# A minibinder against a winged helix domain, side chain by side chain

We begin with an 83-residue helical minibinder that lays its third and fourth helices against a winged helix-turn-helix domain-containing protein from an Acidobacteriota bacterium.

Here is the target: MVIQQIGETAGRIWHTLDEEGELRVSTLKRQVDVPEPIVYMALGWLAREDKLEVKPQGRTFVVRLK

And here is the starting design: DESEAITAAELVDELSRILSRRGPEASEAVERARRRFRRSLEEGEASESEAAGLFLFELASSFPLGGFPEEFDEVLERFLRRQ

Here is the predicted structure of the unmutated complex.
């Protein structure tokens, strides 16, 4: 199911940010190798759990763990 | 038809319909997500896929994803086939 993939991707994104710090969403999209919609939903998942800081940068985001 | 699934606009409309009936908090979150979608496209610098992504980000940040109905998953899968 797509929902399970979103949760798994959120965990991978969390670990990536834990290791690398603040990253652009474009960088995360390349590293997690899943469709772009899944990346955005996974980021939203982390944000809802209050684990993510989101900083607008132009037309995109930069994200980091809280 | 099935191979093309749906457009970003269709995704936004279908998911909005599915989620808005869950109550006023859900409707507010959906409205916010729809505005994000429109704004990104109107600024002319987001692809259709990026605009859909921003819509989905707003939904996922506003809802407990474990409670999404199967219909939500089916619509999202149709959009993903386009990607």
């Amino acid at each position: 199911m797509v929902i399970q993939q979103i949760g798994e991707t959120a965990g991978r994104i969390w670990h990536t940010l834990d290791e690398e710090g603040e990253l652009r969403v474009s960088t995360l999209k390349r590293q997690v190798d899943v469709p772009e919609p899944i990346v955005y939903m996974a980021l939203g998942w982390l944000a809802r759990e209050d684990k993510l800081e989101v900083k607008p940068q132009g037309r995109t985001f930069v994200v980091r763990l809280k | 038809d099935e191979s093309e699934a749906i457009t970003a606009a269709e995704l936004v409309d279908e998911l909005s319909r599915i989620l808005s009936r869950r109550g006023p908090e859900a409707s507010e979150a959906v409205e916010r997500a729809r505005r994000r979608f429109r704004r990104s496209l109107e600024e002319g610098e987001a692809s259709e896929s990026e605009a859909a992504g921003l819509f989905l980000f707003e939904l996922a940040s506003s809802f407990p994803l474990g409670g999404f109905p199967e219909e939500f998953d089916e619509v999202l899968e149709r959009f993903l086939r386009r990607q």

On binder helix 3, S49 and E50 sit by target E36, while L56, F57, A60 and S61 cover the target helix from P37 to A47. The following loop reaches target W45 and R48, and helix 4 rests on target V2, P37 and their neighbours. Every structure and outcome we discuss is computed, with no experiment to confirm it.

Each variant is compared with its parent, the best design so far. Replacements are always in the binder.

## The loops and the target's N-terminus

Our first variant combines R36V, E45R and F63V, and it ranks about level with the parent. Binder E45 lay against target R59, and arginine gives that up, as like charges might. V36 loses a faint contact with target F61, while position 63 still grazes target R48. We keep the parent.

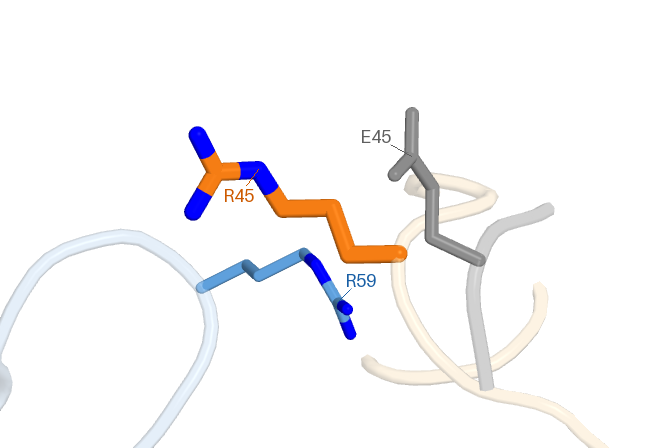
E45R near target R59, with the old side chain gray, the new one orange and target residues blue. These views use one predicted model apiece and draw its polar contacts as dashes; the discussion ignores those that don't recur across predictions.

With F63L and D73N, predicted affinity rises. Leucine brushes target R48 as phenylalanine did. On helix 4, aspartate's hydrogen bond to the backbone of target V2 gives way to asparagine resting against target I3. A neutral residue may suit these nonpolar neighbours, though either replacement could be responsible. Both carry forward.

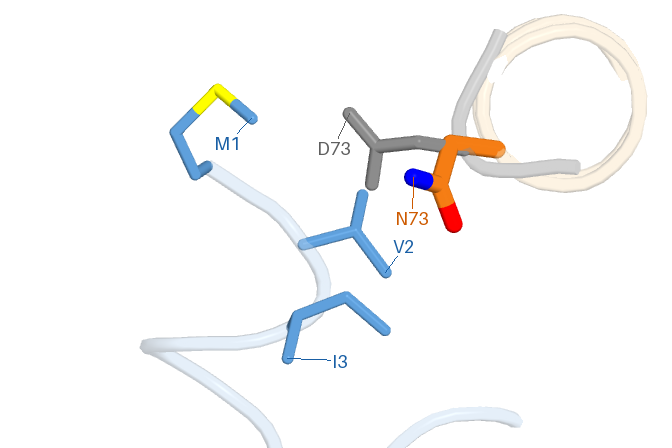
D73N beside target M1, V2 and I3.

## The central face of helix 3

Now take F57M with N73S. The ranking hardly moves. Methionine keeps phenylalanine's contacts with target Y40 and L43, but trades target G44 and A47 for F61. The shorter serine only skims target V2 and I3. The parent stays.

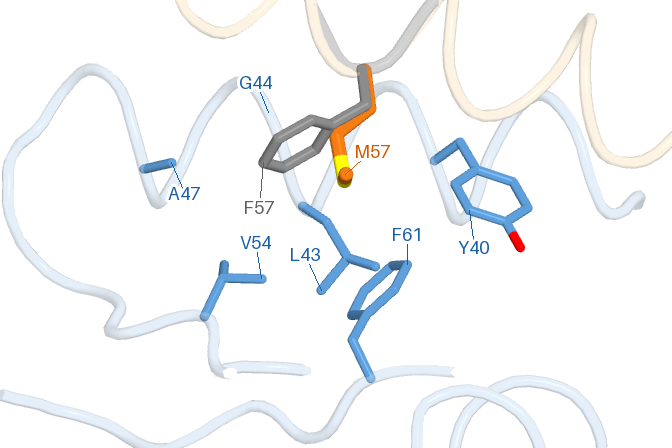
F57M among target Y40, L43, G44, A47, V54 and F61.

Next come F57M, A60F and N73S together, and the modelled interaction gets stronger. Since the other two were neutral as a pair, we can credit A60F in this background. Alanine touched target M41 and G44; phenylalanine also reaches I3, I6 and W45. Glycine has no side chain, so the ring plausibly fills a hydrophobic hollow above target G44. Nearby, binder L76 gains target M41, while binder L56, F72 and L80 shed some packing. All three replacements enter the parent.

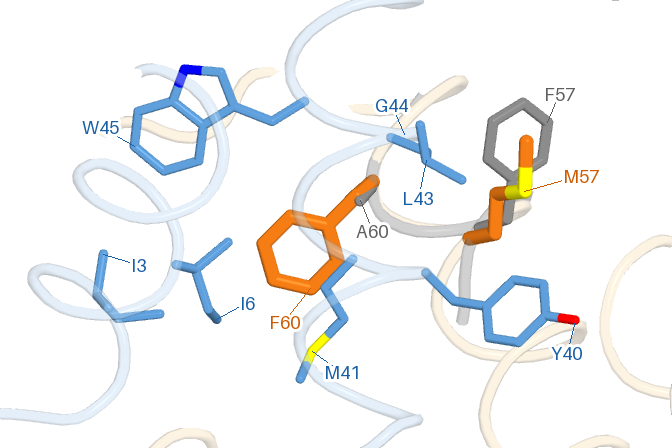
A60F and F57M against target I3, I6, Y40, M41, L43, G44 and W45.

The pair S61A and G66S ranks higher, and we keep both. Alanine lies against target G44 just as serine did, and loop position 66 has no lasting target contact either way. The contacts leave the gain unexplained, although alanine's preference for helices may contribute.

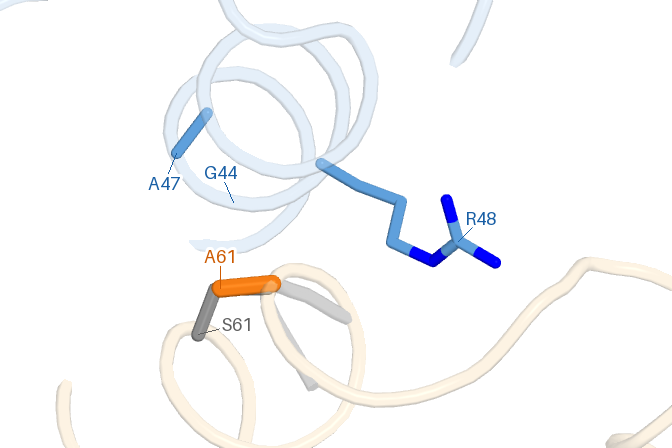
S61A near target G44, A47 and R48.

## Helix 1 and the interface margins

What about E14G with S62A? Predicted affinity is essentially unchanged, and so the parent stands. Position 14, on helix 1, engages the target in neither form, and position 62 merely brushes target R48 with or without its hydroxyl.

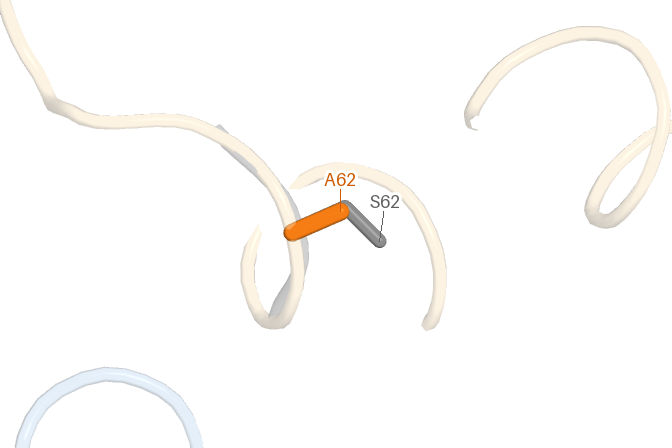
S62A, with no target residue near enough to draw.

The variant carrying L11V and S73D is inferior by the score, so we drop it. Position 11 has no stable target contact before or after. Serine 73 skimmed target V2 and I3, whereas aspartate skims only V2. Elsewhere, binder F60 loses target W45, and binder E50 loses a backbone hydrogen bond with target E36. This again suggests that an acid is unwelcome at 73, but L11V might instead disturb the binder's fold.

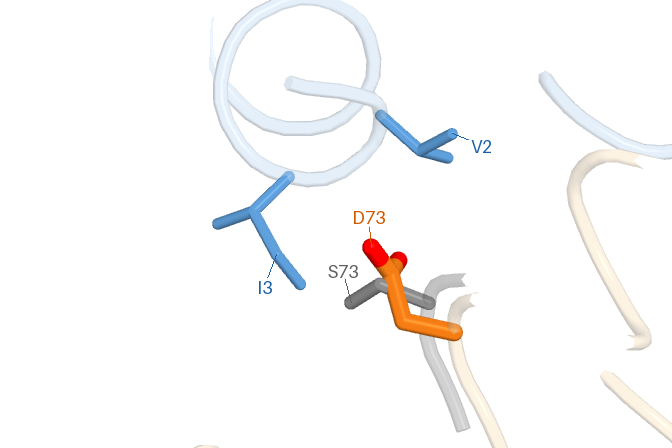
S73D beside target V2 and I3.

## The start of helix 3 and the face of helix 4

Combine E43V, E50P and G53I, and predicted affinity falls sharply. In the parent, E43 grazes target R59, and G53 grazes target P37 and Y40. Binder E50 forms a salt bridge with target K29, a hydrogen bond with target Y40 and that backbone bond with E36. The variant cannot be placed reliably, so its contacts are unknown. Proline removes the charge and a backbone NH, and isoleucine may crowd the interface. We keep none of these.

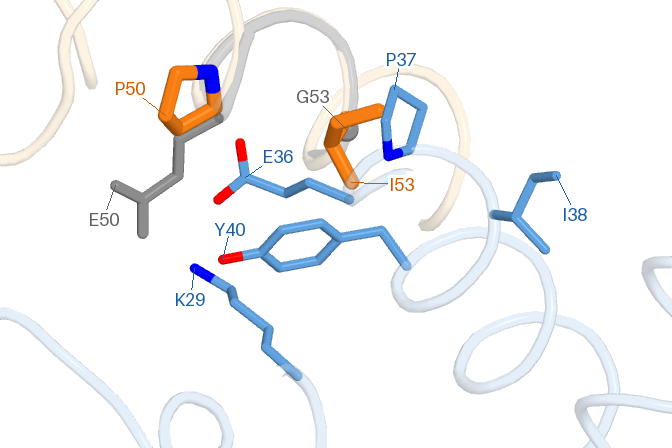
E50P and G53I, with the variant laid onto the parent's pose, near target K29, E36, P37, I38 and Y40.

The next variant, E50Q, L56T and E77K, ranks far lower and is set aside. Glutamine has glutamate's size without its charge; it rests against target E36 but loses the bonds to target K29 and Y40. T56 still meets target M41, whereas K77 abandons target V2. Binder M57, F60 and A61 also lose packing, so the damage may have several sources.

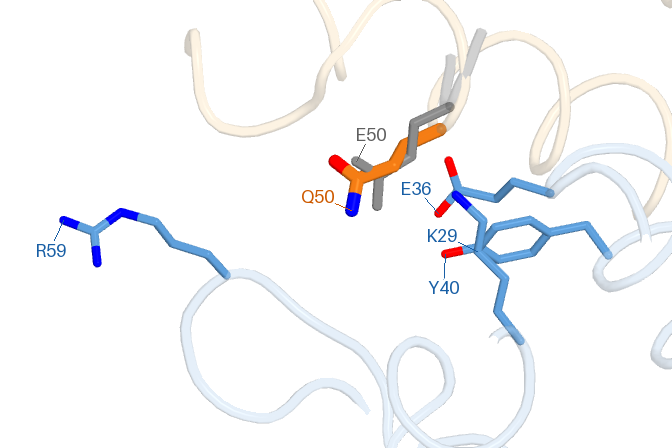
E50Q with target K29, E36, Y40 and R59.

L63Q with L76W is expected to reduce affinity, and the parent remains. Glutamine turns a light touch on target R48 into a backbone hydrogen bond. Tryptophan keeps leucine's partners, target V2 and M41, and adds P37 and I38. But its neighbours rearrange: despite some new contacts, binder F79 and L80 lose target P37, and binder E77 loses target V2. The large ring may be displacing the end of helix 4.

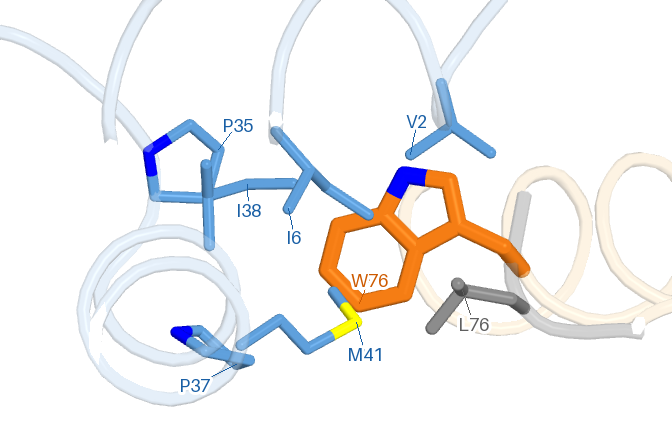
L76W among target V2, I6, P35, P37, I38 and M41.

With R38A and G53A, the modelled interaction holds about steady. Position 38 has no persistent target contact in either form. The new methyl at 53 settles against target Y40, but binder S49 and E50 lose their bonds to target E36, and the salt bridge to target K29 goes too. Gains and losses may cancel. We stay with the parent.

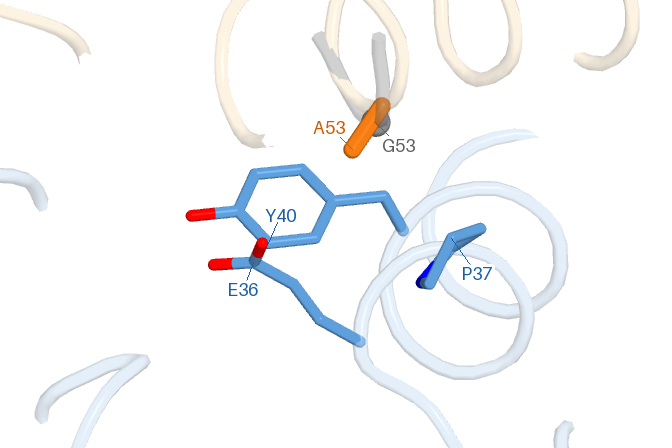
G53A beside target E36, P37 and Y40.

Now L54V and L80A: the modelled interaction gets much weaker. Binder L54 lay against target Y40 and F61, which valine scarcely reaches. Binder L80 covered target P37 and I38, and alanine holds neither. Binder E50 and F60 lose contacts as well. Shortening these hydrophobic side chains probably loosens the fit, though we cannot divide the cost between them. Both leucines stay.

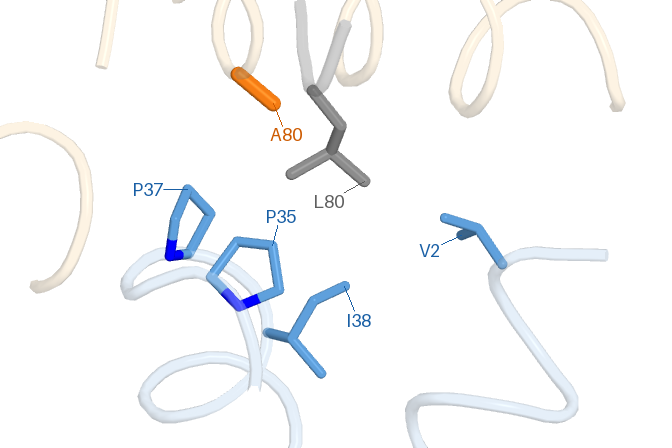
L80A near target V2, P35, P37 and I38.

## Both ends of helix 3

The S47K and E50I variant is far inferior by the score and is discarded. Lysine loses serine's slight contact with target E36. Isoleucine, whose side chain can form neither a salt bridge nor a hydrogen bond, only grazes target E36 and Y40, and binder F60 slips off target W45. A nonpolar residue seems poorly matched to this polar patch.

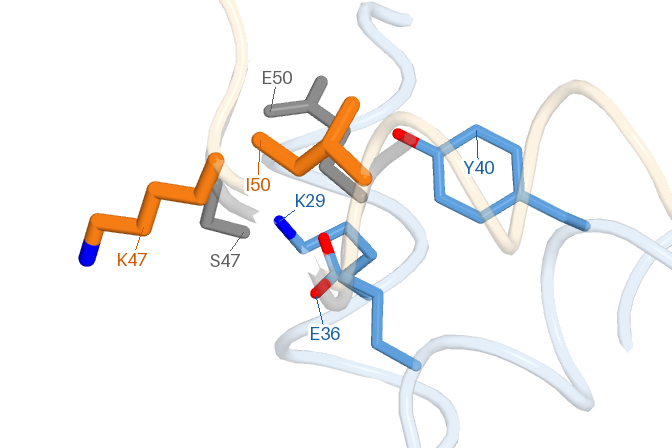
E50I and S47K near target K29, E36 and Y40.

For E50D with L63A, predicted affinity falls steeply, so we retain the parent. Aspartate preserves the salt bridge to target K29 and the hydrogen bond to target Y40, but loses the packing against Y40 and the backbone bond to target E36. Binder A63 and F60 gain backbone hydrogen bonds to target R48, while F60 loses target I3 and binder L65 loses target W45. If position 50 is the cause, reach matters as well as charge.

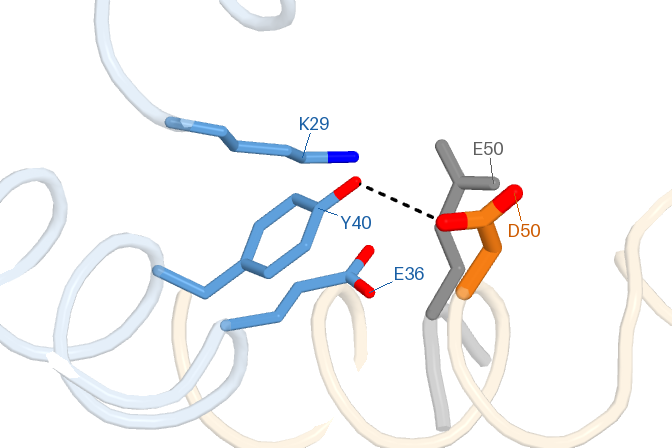
E50D with target K29, E36 and Y40.

Pairing S49K with A61F leaves the ranking much the same. Lysine gives up serine's hydrogen bond to target E36. The new phenylalanine leaves target G44 for A47 and R48, and binder S62 and P64 also engage R48. Against that, binder E50, F60 and F79 lose contacts. It looks like an even exchange, and neither replacement is kept.

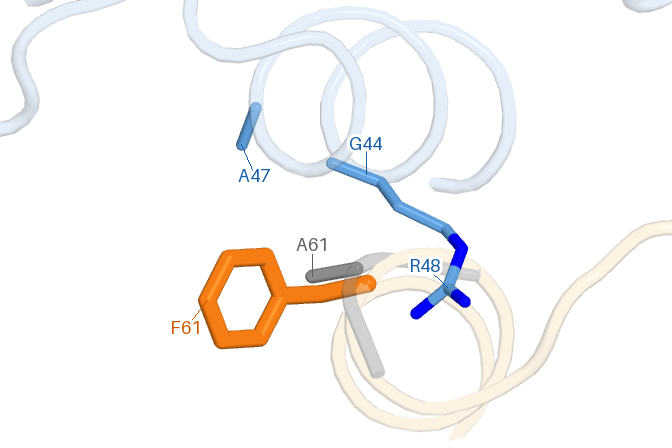
A61F near target G44, A47 and R48.

E50N together with P64A ranks much lower, leaving the parent in place. Asparagine hydrogen-bonds to target E36 and Y40 but has no salt bridge to target K29. Position 64 grazes target R48 as before. Binder S49 loses its bond to target E36, and binder L54 loses target F61, suggesting that the start of helix 3 shifts.

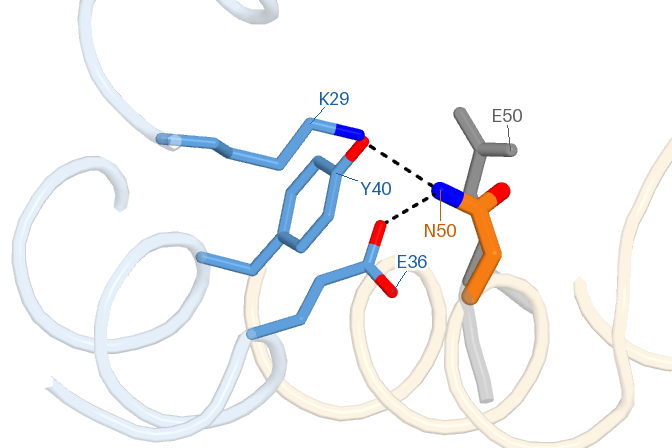
E50N with target K29, E36 and Y40.

## The whole interface

The best design overall carries F57M, A60F, S61A, F63L, G66S and D73S. It ranks far higher than the start, and its interface is predicted with confidence.

Here is its sequence: DESEAITAAELVDELSRILSRRGPEASEAVERARRRFRRSLEEGEASESEAAGLFLMELFASLPLSGFPEEFSEVLERFLRRQ

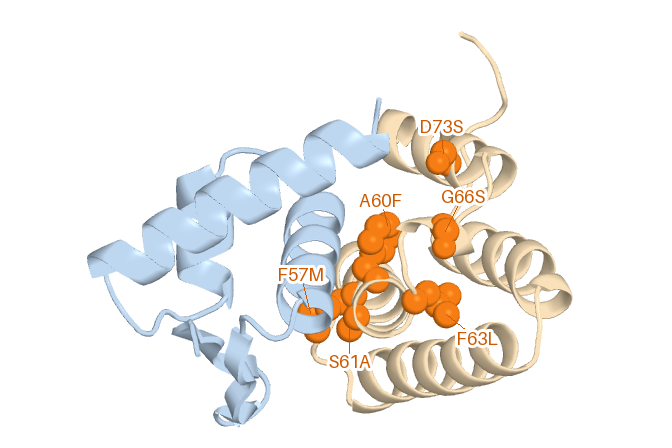
The final complex, with the target pale blue, the binder pale orange and side chains that differ from the start as orange spheres.

So what does this target want? At the centre, the predictions favor phenylalanine at binder position 60, reaching target I3, I6, M41, G44 and W45. Around it they favor nonpolar side chains: leucine at 54, methionine or phenylalanine at 57, and alanine at 61, where phenylalanine also seems tolerated. On helix 4, they favor leucines at 76 and 80, covering target V2, P37, I38 and M41.

At the polar edge, they favor glutamate at 50, spanning target K29 and Y40. Every variant replacing it ranks far lower, though each carries other replacements too. The salt bridge alone is an unlikely explanation, since one variant loses it at no evident cost and another keeps it and fares badly.

With the same caution about combined replacements, the predictions argue against shorter or uncharged residues at 50, trimming the leucines at 54 and 80, tryptophan at 76, and aspartate at 73.